Shaping an antibody against a Bradyrhizobium DUF6894 protein

A helical glutamate marked this site on the target, a DUF6894 domain-containing protein from an unclassified Bradyrhizobium, setting a negative charge beside a patch of nonpolar side chains. The binder was an antibody Fv. Every structure and binding outcome described here was computed, and none was measured.

Target sequence: MPRYSFHLNRNDKAALDIAGLTFLDHQAAWEEATMACGEMIRTIDGHLQPGAGWRMEVTDEAGKLIYRLRFIAESFE

Starting design: VH: EVKLLESGPGLVAPSESLSITCTISGFSFRLYGASWIRQPPGKGLEWLGVINAEGETNFNSLFKSRLSITRDNSKSQVFLEMDSLQTDDTAMYYCAKHLFNKIMNYWGQGTSVTVSS VL: EIVMTQSPKFMSTSIGDRVNITCKATQNIEENVTWYQQKPGQSPQALIFLASERFTGVPARFTGSGSGTDFTLTINNVKSEDLADYFCLQNTNGIATFGSGTKLEIK

Predicted starting complex, target first:
Amino acid sequence: MPRYSFHLNRNDKAALDIAGLTFLDHQAAWEEATMACGEMIRTIDGHLQPGAGWRMEVTDEAGKLIYRLRFIAESFE
Amino acid sequence: EVKLLESGPGLVAPSESLSITCTISGFSFRLYGASWIRQPPGKGLEWLGVINAEGETNFNSLFKSRLSITRDNSKSQVFLEMDSLQTDDTAMYYCAKHLFNKIMNYWGQGTSVTVSS
Amino acid sequence: EIVMTQSPKFMSTSIGDRVNITCKATQNIEENVTWYQQKPGQSPQALIFLASERFTGVPARFTGSGSGTDFTLTINNVKSEDLADYFCLQNTNGIATFGSGTKLEIK
Repeated sequence: MPRYSFHLNRNDKAALDIAGLTFLDHQAAWEEATMACGEMIRTIDGHLQPGAGWRMEVTDEAGKLIYRLRFIAESFE
Repeated sequence: EVKLLESGPGLVAPSESLSITCTISGFSFRLYGASWIRQPPGKGLEWLGVINAEGETNFNSLFKSRLSITRDNSKSQVFLEMDSLQTDDTAMYYCAKHLFNKIMNYWGQGTSVTVSS
Repeated sequence: EIVMTQSPKFMSTSIGDRVNITCKATQNIEENVTWYQQKPGQSPQALIFLASERFTGVPARFTGSGSGTDFTLTINNVKSEDLADYFCLQNTNGIATFGSGTKLEIK
């Protein structure tokens, strides 16, 4: 089964890294990453503050980026 | 909803081994680590060890020679085994799920283990 | 080994007061501190992670601050339900260490 790495950044700073987890395919890794991001957002009191951002990136064993999820909040006048 | 439930023997004779199972429900456990923590009666929290999402383990050096932590991702279970228990190993034993490999965001209710003849 | 020195060990306070609980690490751990509350007869519950981020459902009167080696949990406007033990935790290199705990009593 293929291996994937997961990289979470908060405000462009590395927050969490998980390397070399085995999943059935890209879609299985993608679904796990998406669900983990949902839990992260809920964990921070359900709010994404303006100017704050979280980025989850999934890479394959060769380091190729295969999935990216961004949570961005902006305010306007 | 994420829930953790510890299941253990309750009572263990001195010099015997302890086995505790932590069952995590509400999602697939593959991206998460888990820790074991204990709390002797009336005392603070004592971290025992972790198994990360990659399956690697780290242990508190005071307990390393007596501990084994394993996981079964298909069942969302984590297992603690501890050898050569003595009366001062009497404690509440907790499992806690890590968000990714770092933040213990959910704890079980704990299971009481008494070491007595 | 990273040691977390937590103080005070005991604190008695009044409803409405502001309380500070501190943890000092023996090494730079950046922002890798989590704070826990344990009410009598309950398992610990997470309050603050990454030094300053509140967990879902934690009242805003709980705030966390610090970086490097010095960290503070602040409870503003203490309420009777805040009677608990409080613990800091570091987890920087896969080895976690709890502070010894702070027992908060309400007068």

Numbering is sequential along each chain. Binder residues carry the label heavy or light, and all others belong to the target. At the start, that glutamate, E39, formed a salt bridge with heavy K97. The heavy loops spanned the helix and nearby strands, while light CDR2 reached R10, T43 and D45.

Scoring heavy F29R in trial 1 suggested much better binding to the target. The phenylalanine, in heavy CDR1, had made no lasting target contact, and the arginine only grazed E32. Nearby, however, heavy F27 settled against E39 and the heavy R30 backbone gained a hydrogen bond to E32. A positive charge may have suited this acidic helix and helped seat the loop. The change was carried forward.

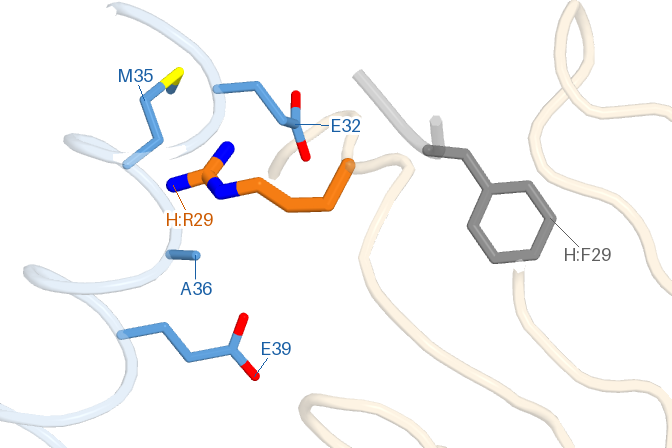
Heavy F29R beside E32, M35, A36 and E39, with the old side chain gray, the new one orange and target residues blue. Throughout, dashed lines are the polar contacts of just the one model drawn; the discussion ignores those that don't recur across predictions.

In trial 2, the predicted effect of heavy R30K was to weaken binding relative to the best design so far. Lysine preserved this CDR1 position's hydrogen bonds to T22 and E32 and its contact with F23, but lacked arginine's packing against E32. Both are positive, so the difference probably lay in arginine's longer reach and broad, flat tip. Arginine stayed.

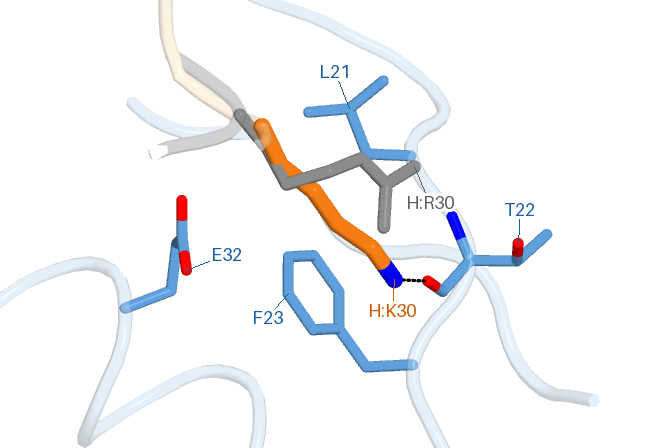
Heavy R30K with target L21, T22, F23 and E32.

The heavy R29Y form, in trial 3, was predicted to grip the target less tightly. Where arginine had hardly reached the helix, tyrosine lay along E32, M35 and A36 and hydrogen-bonded to E39. Yet heavy F27 lost its packing with E39, and heavy R30 with E32. The ring may have gained its contacts at its neighbours' expense, and it was not kept.

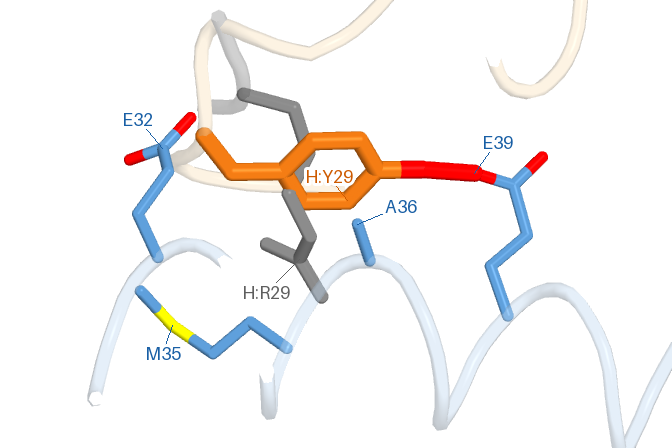
Heavy R29Y with target E32, M35, A36 and E39.

For trial 4, scoring light N32F suggested essentially unchanged binding. The asparagine in light CDR1 had no regular partner, whereas phenylalanine rested against A14 and L16. This extra nonpolar contact brought no evident benefit, and the change was set aside.

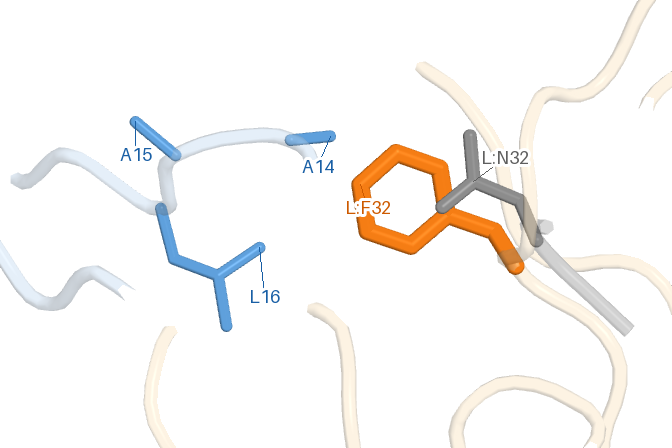
Light N32F near target A14, A15 and L16.

What light T56L did in trial 5 was leave predicted binding about as it was. Threonine, in light CDR2, had hydrogen-bonded to the backbone of R42 and T43. Leucine gave up those bonds but leaned on R42, retaining the D45 contact and the main-chain bond to T43. Packing may have compensated for the missing hydroxyl. Threonine remained.

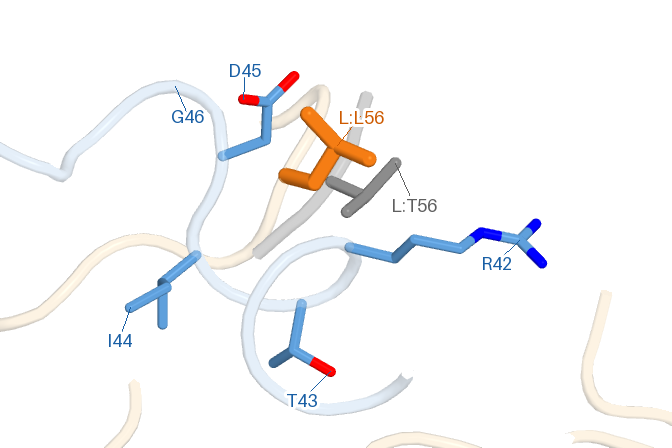
Light T56L beside the target stretch from R42 to G46.

In trial 6, the heavy A53D form was expected to hold the target less tightly. The alanine in heavy CDR2 had sat against I18, while aspartate left it and only brushed L21. A carboxylate is costly to remove from water, so it probably fitted poorly beside these nonpolar strand residues. The change was dropped.

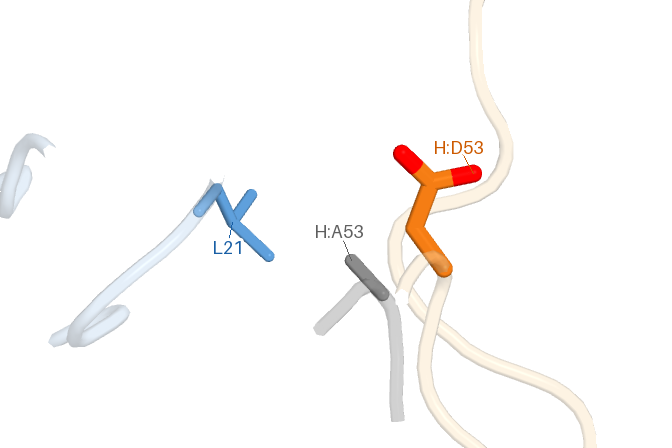
Heavy A53D near target L21, with the old binder laid onto the new pose.

Scoring light F55T in trial 7 suggested poorer binding. The phenylalanine in light CDR2 had pressed against T43, which the shorter threonine scarcely reached. The ring's size seemed useful for covering this end of the helix, and phenylalanine was retained.

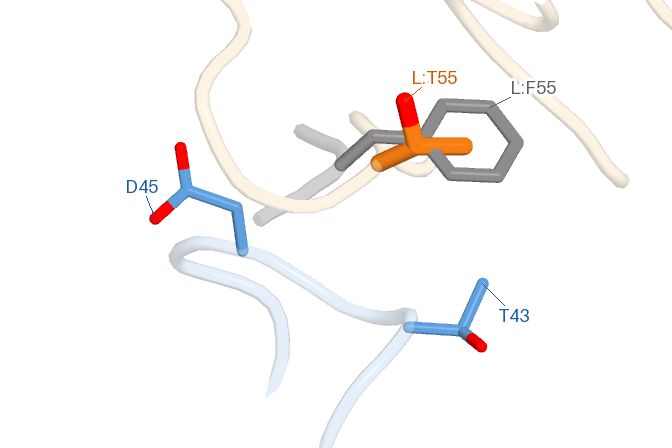
Light F55T with target T43 and D45.

The computed effect of heavy A53I, in trial 8, was to leave binding roughly level. Isoleucine exchanged alanine's contact with I18 for one with L21, and heavy Y32 moved against I18. Together with the aspartate result, this suggested that the position tolerated nonpolar bulk more readily than negative charge. Alanine stayed.

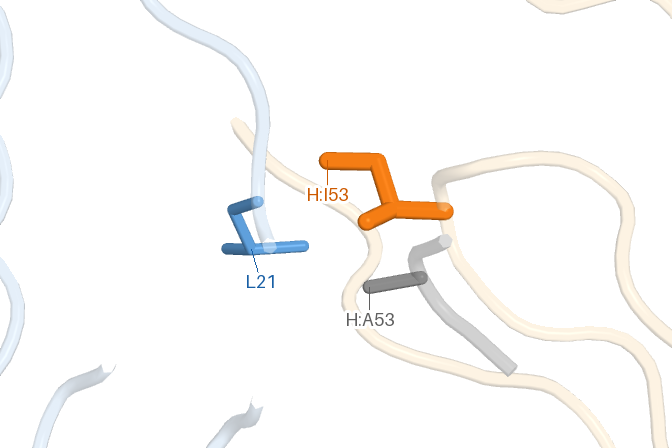
Heavy A53I near target L21, with the old binder superimposed on the new pose.

The heavy L31R form of trial 9 was predicted to grip the target far less tightly. Leucine, in heavy CDR1, had nestled among F6, I18, E32 and A36, where strands met helix. Arginine instead touched A28 and formed a salt bridge with target E31. The binder shifted, and heavy R30 lost T22 and F23. The new charge pair apparently could not replace a well-fitted nonpolar anchor, and the change was discarded.

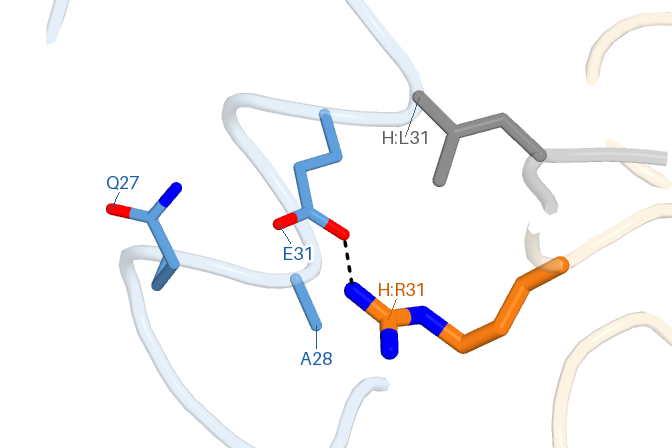
Heavy L31R with target Q27, A28 and E31, the old binder overlaid on the new pose.

In trial 10, scoring light T56I suggested much the same binding. Isoleucine lacked threonine's side-chain hydrogen bonds but lay against R42, T43 and D45, and the main-chain bond to T43 survived. As with leucine, packing seemed a fair exchange for the hydroxyl. The best design so far stood.

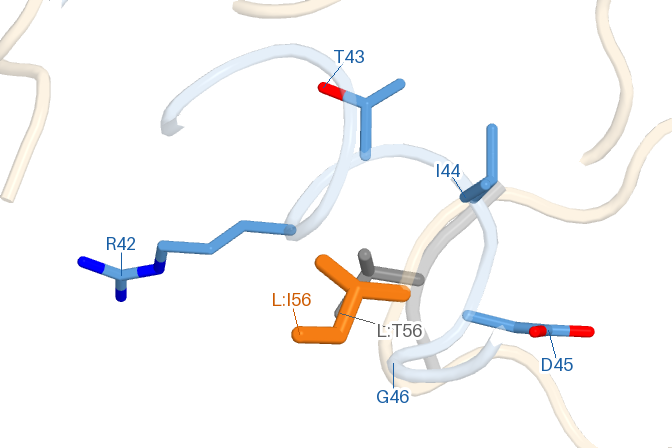
Light T56I alongside target R42 through G46.

What light R54N did in trial 11 was strengthen predicted binding. The arginine in light CDR2 had only skimmed T43, I44 and H47, and asparagine merely skimmed I44. Elsewhere, heavy V2 met E39 and heavy F27 met R42, while heavy N105 traded hydrogen bonds to E39 and T43 for packing against T43. The position's own contacts did not explain the gain. The change joined heavy F29R in the best design so far.

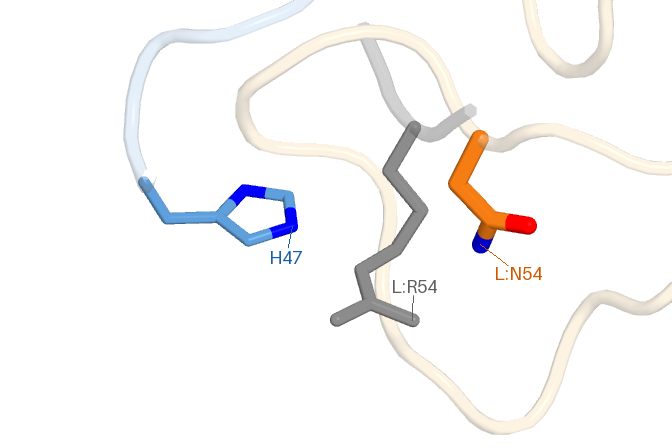
Light R54N near target H47.

On this new background, the heavy R30K form in trial 12 was predicted to hold the target much less tightly. Lysine again kept the hydrogen bonds and the F23 contact but lost the packing with E32. Heavy V2 and heavy F27 also lost contacts along the helix, suggesting that arginine helped position more than itself. The change was not adopted.

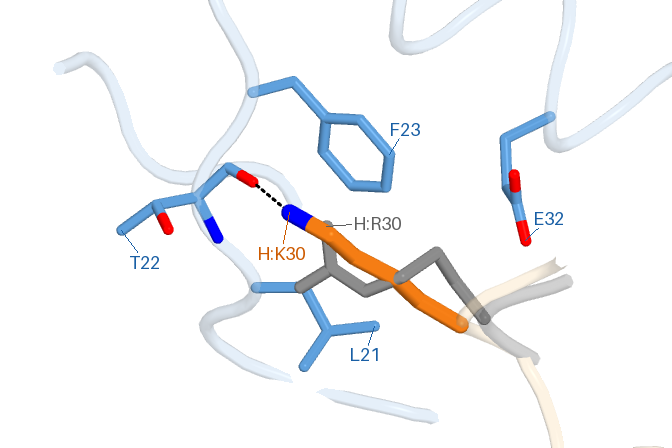
Heavy R30K beside target L21, T22, F23 and E32.

Scoring heavy R29G in trial 13 suggested poorer binding. By now the arginine formed a salt bridge and a backbone hydrogen bond with E32, whereas glycine made only faint contact with E32 and M35. Heavy S28 lost its bond to E32 as well. Lost charge and a more flexible loop were both plausible causes, and arginine was kept.

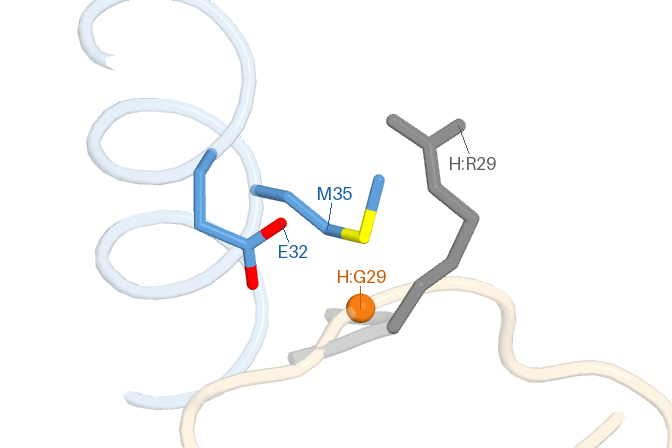
Heavy R29G with target E32 and M35.

In trial 14, the modelled effect of heavy L31F was to weaken binding greatly. Phenylalanine still touched E32 but abandoned leucine's contacts with F6, I18 and A36 for L21 and F23, and the binder moved on the target. Nonpolar character alone thus seemed insufficient, since the ring, like arginine, was probably too large for the space. Leucine remained.

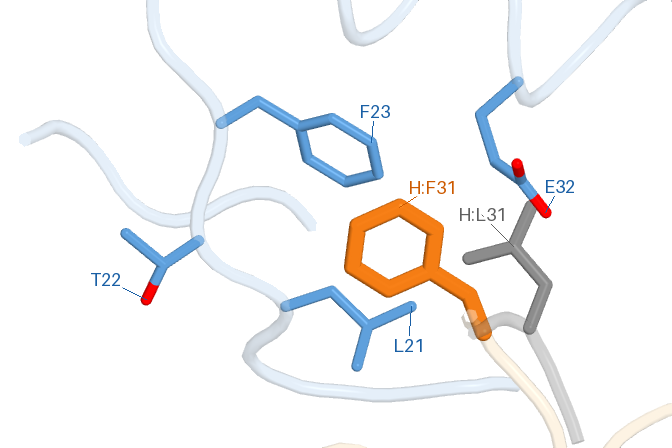
Heavy L31F with target L21, T22, F23 and E32, the old binder laid onto the new pose.

The light T56Y form, in trial 15, was expected to grip less tightly. In the best design so far, threonine hydrogen-bonded to the backbone of R42, T43, I44 and G46. Tyrosine kept only the main-chain bond to T43, while resting on T43 and D45. Leucine and isoleucine had been tolerated earlier, so either the ring fitted less well or threonine's bonds now mattered more. The change was dropped.

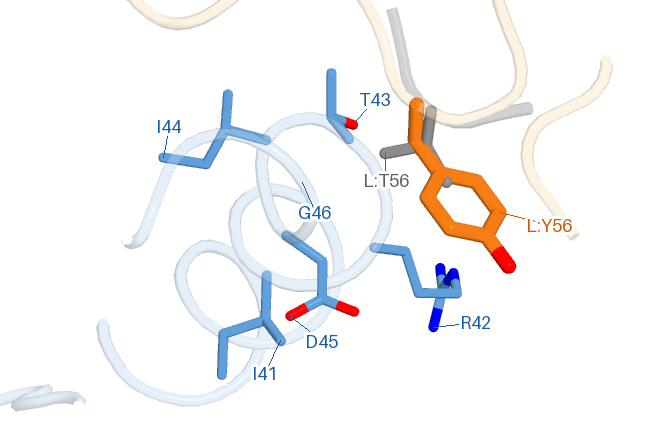
Light T56Y beside target I41 through G46.

For trial 16, scoring heavy F100G suggested far poorer binding. This phenylalanine in heavy CDR3 had been surrounded by F6, L8, L16, D17, I18 and M56. Glycine, with no side chain, came only just within reach of L16 and I18. Removing the ring presumably left the largely nonpolar strand surface uncovered, and phenylalanine stayed.

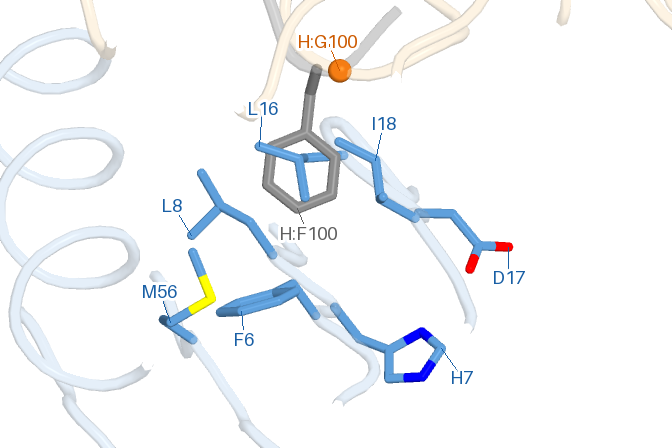
Heavy F100G among target F6, L8, L16, D17, I18 and M56.

What heavy L99F did in trial 17 was strengthen computed binding. Leucine, in heavy CDR3, had touched E39, M40 and T43. Phenylalanine kept E39 and M40 and extended to L8, A36 and I44, while heavy I103 and heavy N105 also closed against I44. The larger ring appeared to fill nonpolar space between helix and strand. The change was carried forward.

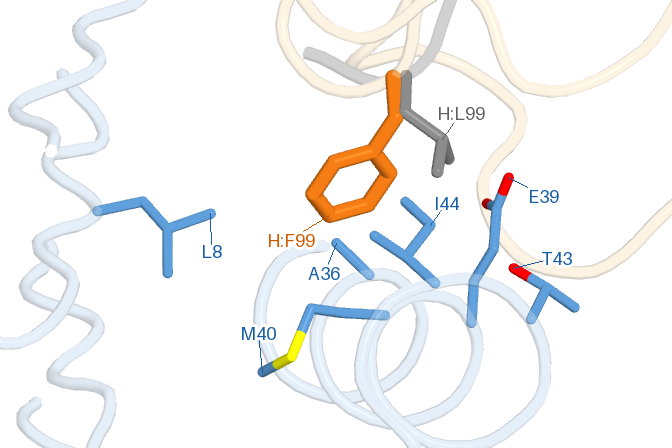
Heavy L99F among target L8, A36, E39, M40, T43 and I44.

In trial 18, the heavy R30K form of this updated design was predicted to grip the target far less tightly. Once more the hydrogen bonds and F23 contact persisted while the packing with E32 disappeared. That same loss on each background supported the inference that arginine's shape mattered here. The change was rejected.

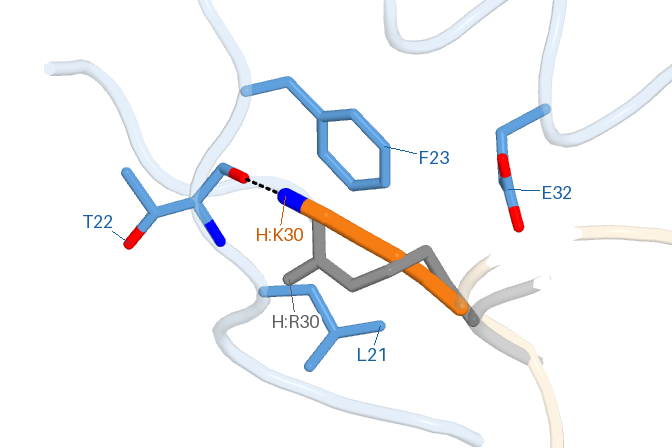
Heavy R30K shown with target L21, T22, F23 and E32.

The best design overall combined heavy F29R/L99F with light R54N. It was predicted to bind far better than the starting design, and its interface was modelled with confidence.

Final design: VH: EVKLLESGPGLVAPSESLSITCTISGFSRRLYGASWIRQPPGKGLEWLGVINAEGETNFNSLFKSRLSITRDNSKSQVFLEMDSLQTDDTAMYYCAKHFFNKIMNYWGQGTSVTVSS VL: EIVMTQSPKFMSTSIGDRVNITCKATQNIEENVTWYQQKPGQSPQALIFLASENFTGVPARFTGSGSGTDFTLTINNVKSEDLADYFCLQNTNGIATFGSGTKLEIK

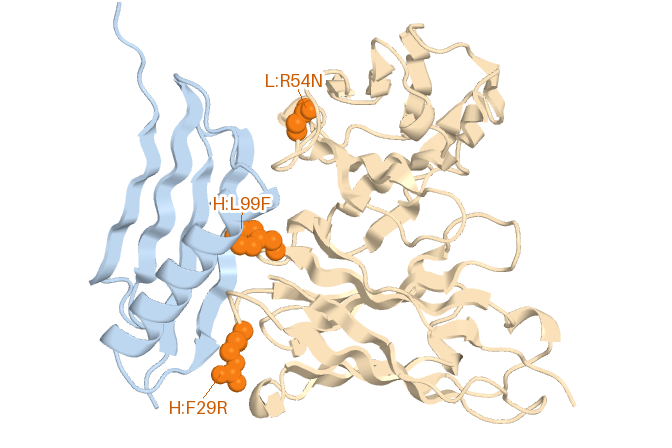
The whole final complex, with the target pale blue, the binder pale orange and side chains that differ from the start as orange spheres.

At the centre of this site, the predictions favored nonpolar side chains matched to the space available. Heavy F100 supplied an aromatic ring for the strand surface around F6, L8, L16 and I18, and heavy F99 another between L8, M40 and I44. Heavy position 31 called for leucine's smaller, branched shape. The same exchange of leucine for phenylalanine therefore helped at one position and did great harm at another.

Around that centre, the predictions favored positive residues facing the acidic helix, with arginine at heavy 29 and heavy 30 near E32. Heavy K97 paired with E39, though it was never varied. At the end of the helix they favored the ring of light F55 and a threonine at light 56, where aliphatic replacements had been neutral on an earlier background. Asparagine was preferred to arginine at light 54 for reasons that remained unclear.

The changes to avoid most, by these predictions, were removing the ring of heavy F100, putting arginine or phenylalanine at heavy 31, and treating lysine as equivalent to heavy R30. Tyrosine or glycine at heavy 29, aspartate at heavy 53, threonine at light 55 and tyrosine at light 56 were also expected to weaken binding.